The target is S-adenosyl-L-methionine hydrolase from an unclassified member of the Caudoviricetes; the sequence shown may be one domain of it.

Target sequence: MQRHLIYCGLDSQAMDNDQADQLVRDLAIKHFPNGHTIHEATGRWAGAFGACDELTLIVEVWEVNGFNKPTIGRFALDYKDQAQQEAVVILTVPCESVVI

Starting nanobody, the first reference: QVQLQESGGGLVQPGGSLRLSCAASGDVDSILVIGWYRQSPGKQRELVATIDVDGNTDHVYSVKGRFTISRENAKNAWYLQMNSLKPEDTGVYYCHALFPDFTESWGQGTQVTVSS

In silico complex, binder last:
């Protein structure tokens, strides 16, 4: 079982942070209608003029049976394109889970 | 490693049609998502359409209803059928592959020119 964390930075030349926030949430519903979790965070990275803080939504998706990977790929490509991102980071974490 | 080769581009009049092909060689069974991108002169490369291993597709709004992405399973080839072409569709069209580790491979591109 794997869990995927998709880091959607909200800084964009195509839209403001509120629009990017809404876009991530709309795309998560479109691509992951059966379930997803969104974490709100601040990322820090090196920019052209020093360190930058960026508001970030992390979309978490569980890969219960391996069927989510193609959809995760399409979500990431869709957000990267619409929000004109230089990159979208996807972390894949092996895990064990039990539902009771 | 996967190699991607586009073909089928050319000059066409507005309202015309073209079918682009993307042939893949190498470890093609590993491909997770195939995308078509286009780049107009002086602009950023933009996504046009995607198809995944399960056959799910997405098309950007500006081409929805006019362009159709598809796969020929027997040949590991993918197509972009482009109908009702407009001058704004002019650009270099690239085939793109996304792998299960989310790394990418790109073709070299094929030119599409829509002009009267």
């Amino acid at each position: 079982m794997q869990r995927h964390l998709i880091y959607c930075g909200l800084d964009s030349q195509a839209m403001d942070n509120d629009q990017a926030d809404q876009l991530v949430r709309d795309l998560a519903i479109k691509h992951f209608p059966n379930g997803h979790t969104i974490h709100e965070a601040t990322g820090r990275w090196a920019g052209a003029f020093g360190a930058c803080d960026e508001l970030t939504l992390i979309v978490e998706v569980w890969e219960v049976n391996g069927f989510n990977k193609p959809t995760i790929g399409r979500f990431a490509l869709d957000y990267k394109d619409q929000a004109q991102q230089e990159a979208v980071v996807i972390l894949t974490v092996p895990c064990e889970s039990v539902v009771i | 490693q996967v190699q991607l080769q586009e073909s089928g581009g050319g000059l066409v009049q507005p309202g015309g049609s073209l079918r682009l092909s993307c042939a893949a060689s190498g470890d093609v069974d590993s491909i997770l998502v195939i995308g078509w991108y286009r780049q107009s002169p002086g602009k950023q490369r933009e996504l046009v359409a995607t198809i995944d291993v399960d056959g799910n597709t997405d098309h950007v709004y500006s081409v929805k209803g006019r362009f159709t992405i598809s796969r020929e399973n027997a040949k590991n080839a993918w197509y972009l059928q482009m109908n009702s072409l407009k001058p704004e569709d002019t650009g270099v069209y690239y085939c793109h592959a996304l792998f299960p580790d989310f790394t990418e491979s790109w073709g070299q591109g094929t030119q599409v020119t829509v002009s009267s």

The structures and every effect on binding described here were computed by a structure prediction model and its scoring of the interface; none was measured.

The first variant changed Phe99 to Asp in the binder's CDR3 (residues are numbered sequentially along each chain). Phe99 had no steady contact with the target. Predicted binding was stronger with the substitution, and the variant became the new reference. Asp99 made no steady contact either, so the contacts do not explain the gain. Perhaps a charged side chain simply suits this spot better than a large nonpolar one that was gripping nothing.

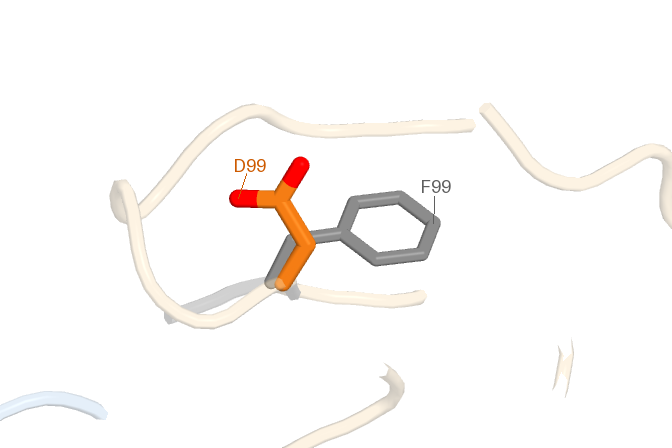
Phe99 to Asp in the binder, old side chain in gray and new one in orange, with no target residue close enough to be drawn. Only one of the repeated predictions is pictured each time, with dashes for its possible hydrogen bonds; the description keeps to bonds found in a majority of the models.

Next came Asp54 to Asn in CDR2, where the aspartate only grazed the target's Pro70. The substitution was predicted to be harmless, with no real change in either direction, and the reference stayed as it was. Asn54 grazed Pro70 in the same way. Proline carries no charge, so it probably matters little whether its neighbor does.

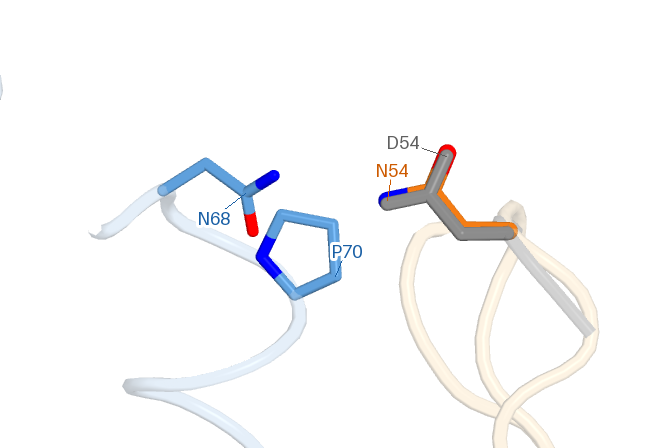
Asp54 to Asn in the binder, near the target's Asn68 and Pro70.

In CDR1, Leu32 lay against Lys69 and Pro70 of the target, and the next variant replaced it with Glu. By the score it was far inferior to the reference, and it was dropped. The model no longer placed the complex with confidence, so no new contacts can be read. Glutamate might have been expected to attract Lys69, but the nonpolar contact it gave up, notably with Pro70, was probably worth more.

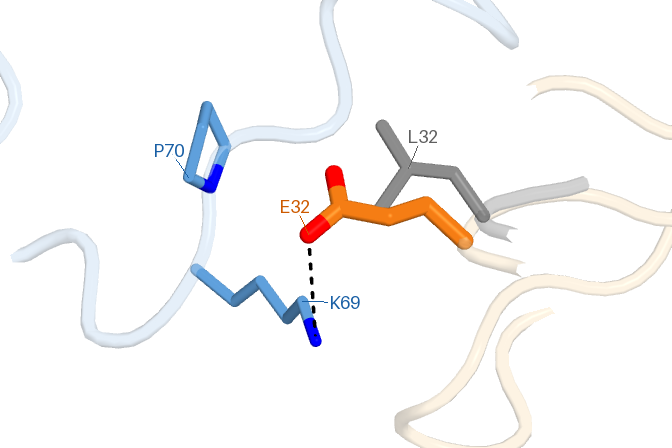
Leu32 to Glu in the binder, near the target's Lys69 and Pro70.

Three substitutions were then combined: Leu32 to Ile, Thr50 to Gln and Asp54 to Asn. Leu32 rested on Lys69 and Pro70, Thr50 touched Arg74, and Asp54 skimmed Pro70. Together they were predicted to be helpful, and the variant became the reference, now carrying Ile32, Gln50, Asn54 and Asp99. Ile32 kept its predecessor's contacts, while the side chain of Gln50 hydrogen-bonded to the backbone of Arg74 and still lay against that residue. Elsewhere, the binder's Phe102 gained contact with Lys69, though Asp58 came close to the like-charged Asp78. Asn54 had been neutral alone, so the gain probably came from Ile32, Gln50 or the combination; the longer, polar Gln50 offers a plausible reason, but nothing here separates them.

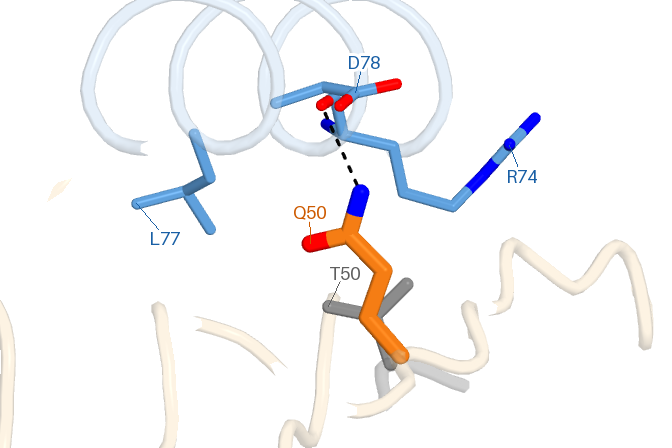
Thr50 to Gln in the binder, near the target's Arg74, Leu77 and Asp78.

Glu104, in CDR3, formed a salt bridge with the target's Lys80. Shortening it to Asp gave weaker predicted binding, and the reference was kept. Asp104 made no steady contact with the target, and a new contact between the binder's Val33 and Gly73 did not make up for the loss. Aspartate has the same charge on a shorter side chain, so reach was the likely problem.

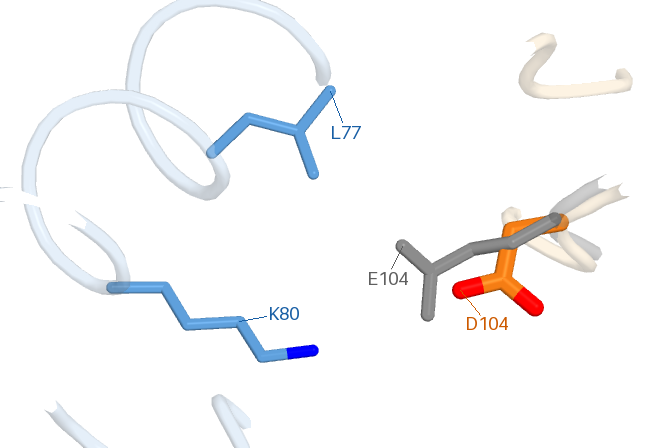
Glu104 to Asp in the binder, near the target's Leu77 and Lys80.

Another triple variant changed Ile32 back to Leu, Asp58 to Asn and Phe102 to Ile. Ile32 sat on Lys69 and Pro70; Asp58 formed salt bridges with Lys30 and Arg74, despite lying near Asp78; Phe102 covered Lys69, Ile72, Gly73 and Ile90. The combination was predicted to be very harmful and was not carried forward. No trustworthy arrangement emerged from which to read contacts. Leucine had served at position 32 in earlier references, so suspicion falls more on losing the charge at 58 or the aromatic ring at 102, though the two cannot be told apart.

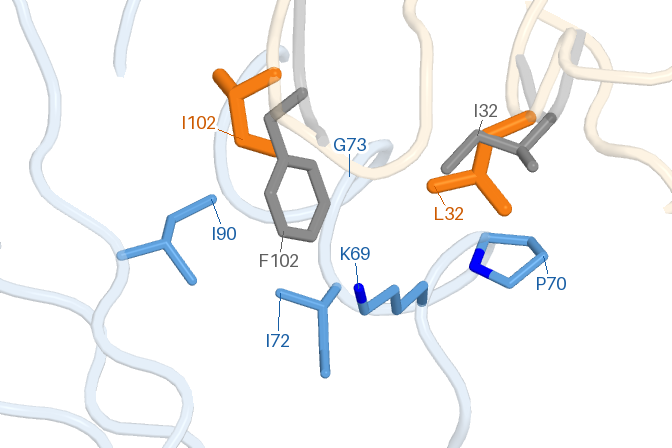
Phe102 to Ile and Ile32 to Leu in the binder, laid onto the reference's pose, near the target's Lys69, Pro70, Ile72, Gly73 and Ile90.

Val33 in CDR1 touched Pro70 and Arg74, and a single substitution made it Met. Predicted binding was much weaker, so valine stayed. The model lost its confident placement of the binder. Since methionine is also nonpolar, its greater length is the likelier fault.

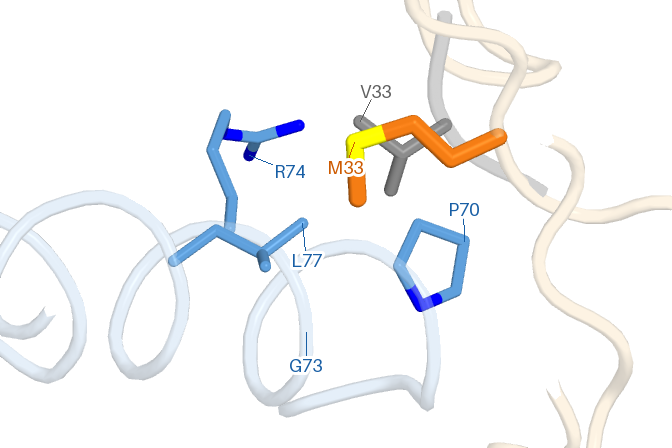
Val33 to Met in the binder, near the target's Pro70, Gly73, Arg74 and Leu77.

The next variant joined Ile32 to Asn, Asp58 to Tyr and Pro100 to Ile. The first residue made nonpolar contact with Lys69 and Pro70, the second paired with Lys30 and Arg74, and the third hydrogen-bonded to Lys69 through its own backbone. The set proved far inferior by the score, and the reference stood. With no reliable complex to inspect, blame cannot be divided, but a polar side chain at 32 and a lost negative charge at 58 would both be expected to cost something.

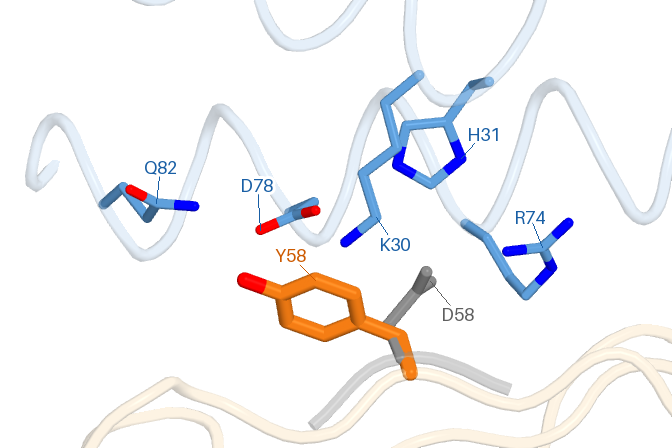
Asp58 to Tyr in the binder, laid onto the reference's pose, near the target's Lys30, His31, Arg74, Asp78 and Gln82.

Asn54 to Met, Asp58 to Trp and Pro100 to Tyr were tried together. Asn54 brushed Pro70, Asp58 held its salt bridges to Lys30 and Arg74, and the backbone of Pro100 bonded to Lys69. Predicted binding was again much weaker, and the variant was set aside. Here new contacts could be read: Met54 lay on Pro70, and Tyr100 kept the backbone bond and added contact with Lys69. Trp58, however, only skimmed Lys30 and Asp78, while Val33 lost Pro70 and Gln50 lost its contacts with Arg74. The added nonpolar surface probably did not repay the missing charge pairs.

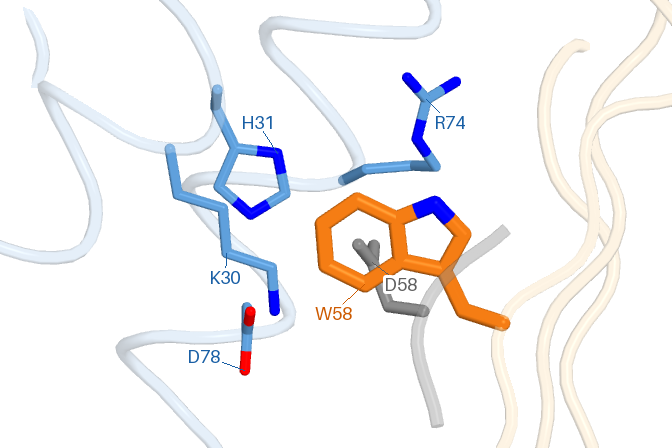
Asp58 to Trp in the binder, near the target's Lys30, His31, Arg74 and Asp78.

A further combination took Asp52 to Ser, Val53 to Asn and Leu98 to Val. Asp52 formed a salt bridge with Arg74 and also touched Pro70, Val53 lay against Pro70, and Leu98 rested on Gly73 and Leu77. The trio was predicted to be severely harmful, leaving the reference unchanged. The binding arrangement became too uncertain to interpret. Loss of the charge facing Arg74 is a likely contributor, but the other two changes may have done as much.

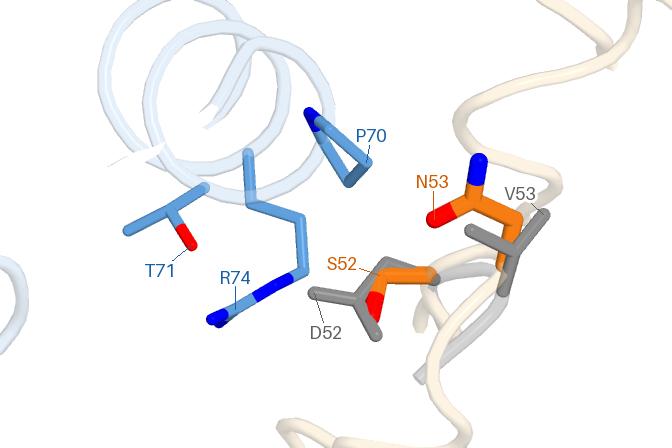
Asp52 to Ser and Val53 to Asn in the binder, laid onto the reference's pose, near the target's Pro70, Thr71 and Arg74.

Asp52 was then changed alone, to Tyr, putting its salt bridge with Arg74 and its contact with Pro70 at stake. The variant was far inferior by the score, and aspartate was retained. No dependable contacts remained to describe. Tyrosine is bulkier and lacks the negative charge, and either difference could account for the drop.

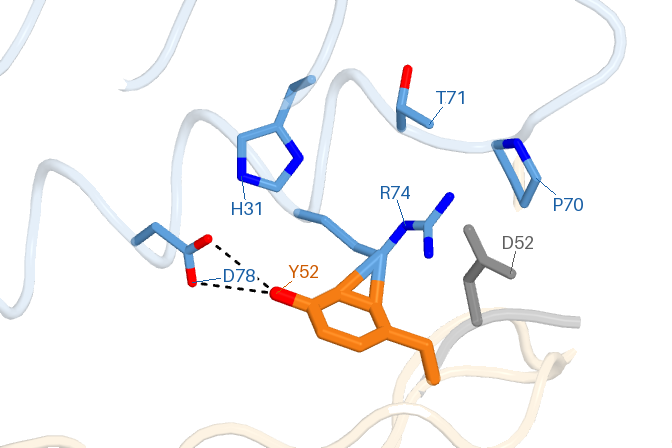
Asp52 to Tyr in the binder, near the target's His31, Pro70, Thr71, Arg74 and Asp78.

Thr57 to Val, Leu98 to Phe and Glu104 to Arg formed the next set. Thr57 hardly reached Arg74, Leu98 sat against Gly73 and Leu77, and Glu104 paired with Lys80. Much weaker binding was predicted, and none of the three was kept. The model offered no firm placement. Arginine at 104 would set positive charge against Lys80, a probable part of the trouble, though the larger ring at 98 may also have contributed.

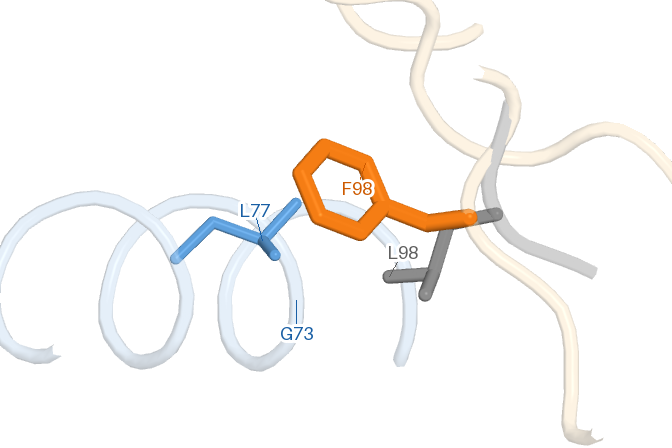
Leu98 to Phe in the binder, laid onto the reference's pose, near the target's Gly73 and Leu77.

Asn56, in CDR2, made only slight contact with Arg74, and a single substitution turned it into Ser. This was predicted to be harmless, neither gain nor loss, so the reference did not change. Ser56 kept the same slight contact. Both side chains are small and polar, which probably explains why they were interchangeable.

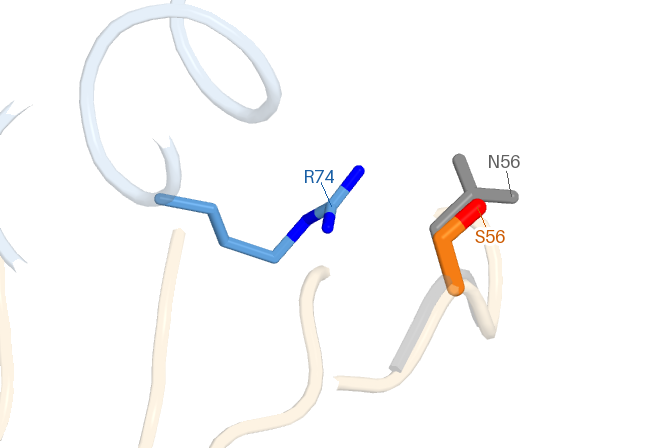
Asn56 to Ser in the binder, near the target's Arg74.

Three neighboring CDR2 positions changed at once: Asp52 to Asn, Asn56 to Asp and Asp58 to Glu. Asp52 was bound to Arg74 and touched Pro70, Asn56 grazed Arg74, and Asp58 bridged Lys30 and Arg74. By the score the variant fell far below the reference, which was retained. Its contacts could not be read with confidence. The negative charge was moved rather than removed overall, so its placement probably matters, but no single change can be held responsible.

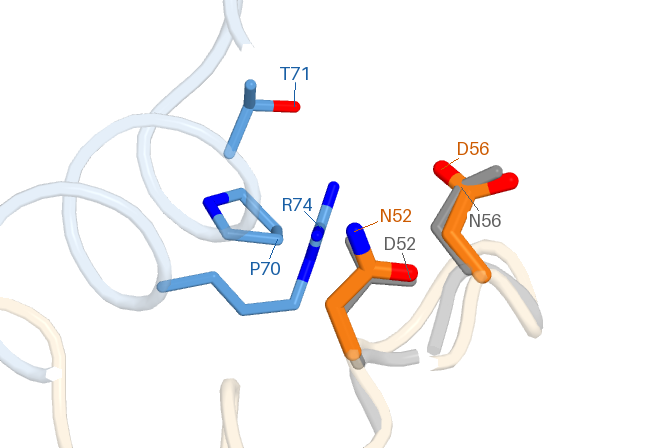
Asp52 to Asn and Asn56 to Asp in the binder, laid onto the reference's pose, near the target's Pro70, Thr71 and Arg74.

Leu98 to Ile was tested by itself, at the CDR3 position resting on Gly73 and Leu77. Small as the change looks, it was predicted to be very harmful, and leucine remained. The complex lost its confident placement. The two side chains are equally nonpolar and equal in size, so their different branching is the likely cause.

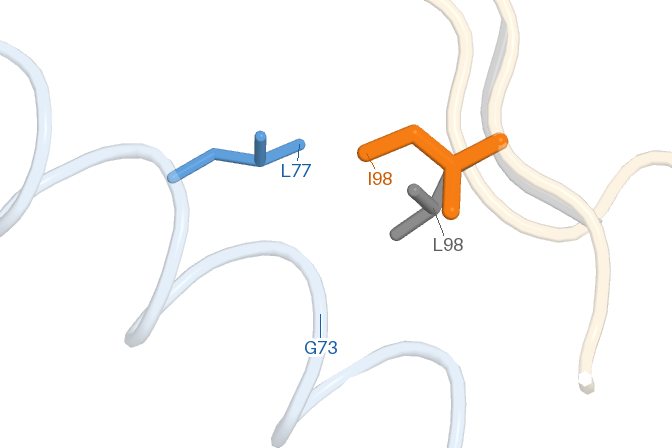
Leu98 to Ile in the binder, laid onto the reference's pose, near the target's Gly73 and Leu77.

The last variant replaced Asn56, with its light touch on Arg74, by Tyr. Predicted binding was much weaker, and the reference held. No confident contacts survived. Serine had been tolerated here, so the bulk of tyrosine is the likely obstacle.

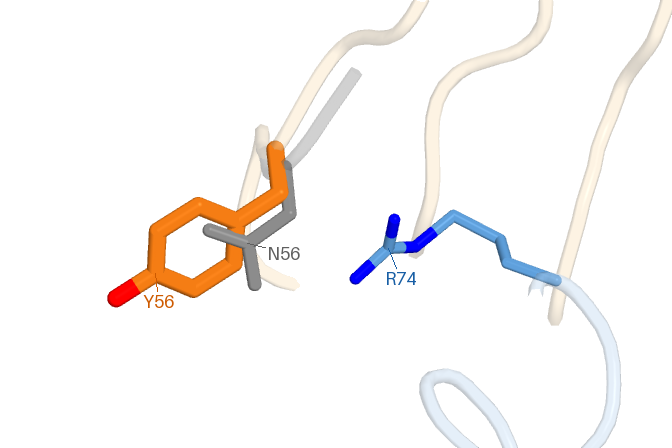
Asn56 to Tyr in the binder, laid onto the reference's pose, near the target's Arg74.

The overall best design was therefore the reference carrying Ile32, Gln50, Asn54 and Asp99. Its predicted binding was far stronger than the starting nanobody's, although the model was only moderately confident in the interface.

Final design: QVQLQESGGGLVQPGGSLRLSCAASGDVDSIIVIGWYRQSPGKQRELVAQIDVNGNTDHVYSVKGRFTISRENAKNAWYLQMNSLKPEDTGVYYCHALDPDFTESWGQGTQVTVSS

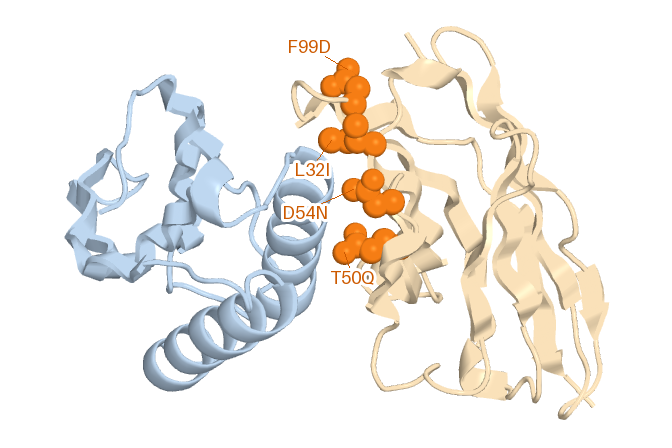
The whole final complex, with the target in pale blue, the binder in pale orange, and the side chains that differ from the start as orange spheres.

What this target appears to want is a nonpolar core framed by negative charge. The predictions favor leucine or isoleucine at binder position 32, against Lys69 and Pro70, and a compact valine at 33. They favor leucine at 98, over Gly73 and Leu77, where even isoleucine failed. Phe102 covers Ile72, Gly73 and Ile90 and seems worth keeping, though it was changed only in company.

Around that core, the target's Lys30, Arg74 and Lys80 call for well-placed acids: Asp52 and Asp58 toward the first two, and Glu104, with its longer reach, toward Lys80. Every replacement at 52 or 58 scored far worse, but those at 58 always came with other changes. Gln50 is a promising partner for the backbone of Arg74, its benefit not separated from that of Ile32. The backbone bond from Pro100 to Lys69 also looks worth preserving, though it did not rescue the variant that kept it.

At the edges there is more freedom: position 54 accepted aspartate or asparagine, and 56 accepted asparagine or serine. The predictions advise against bulk at 56, charge at 32, and trading the acids at 52 and 58 for aromatic rings.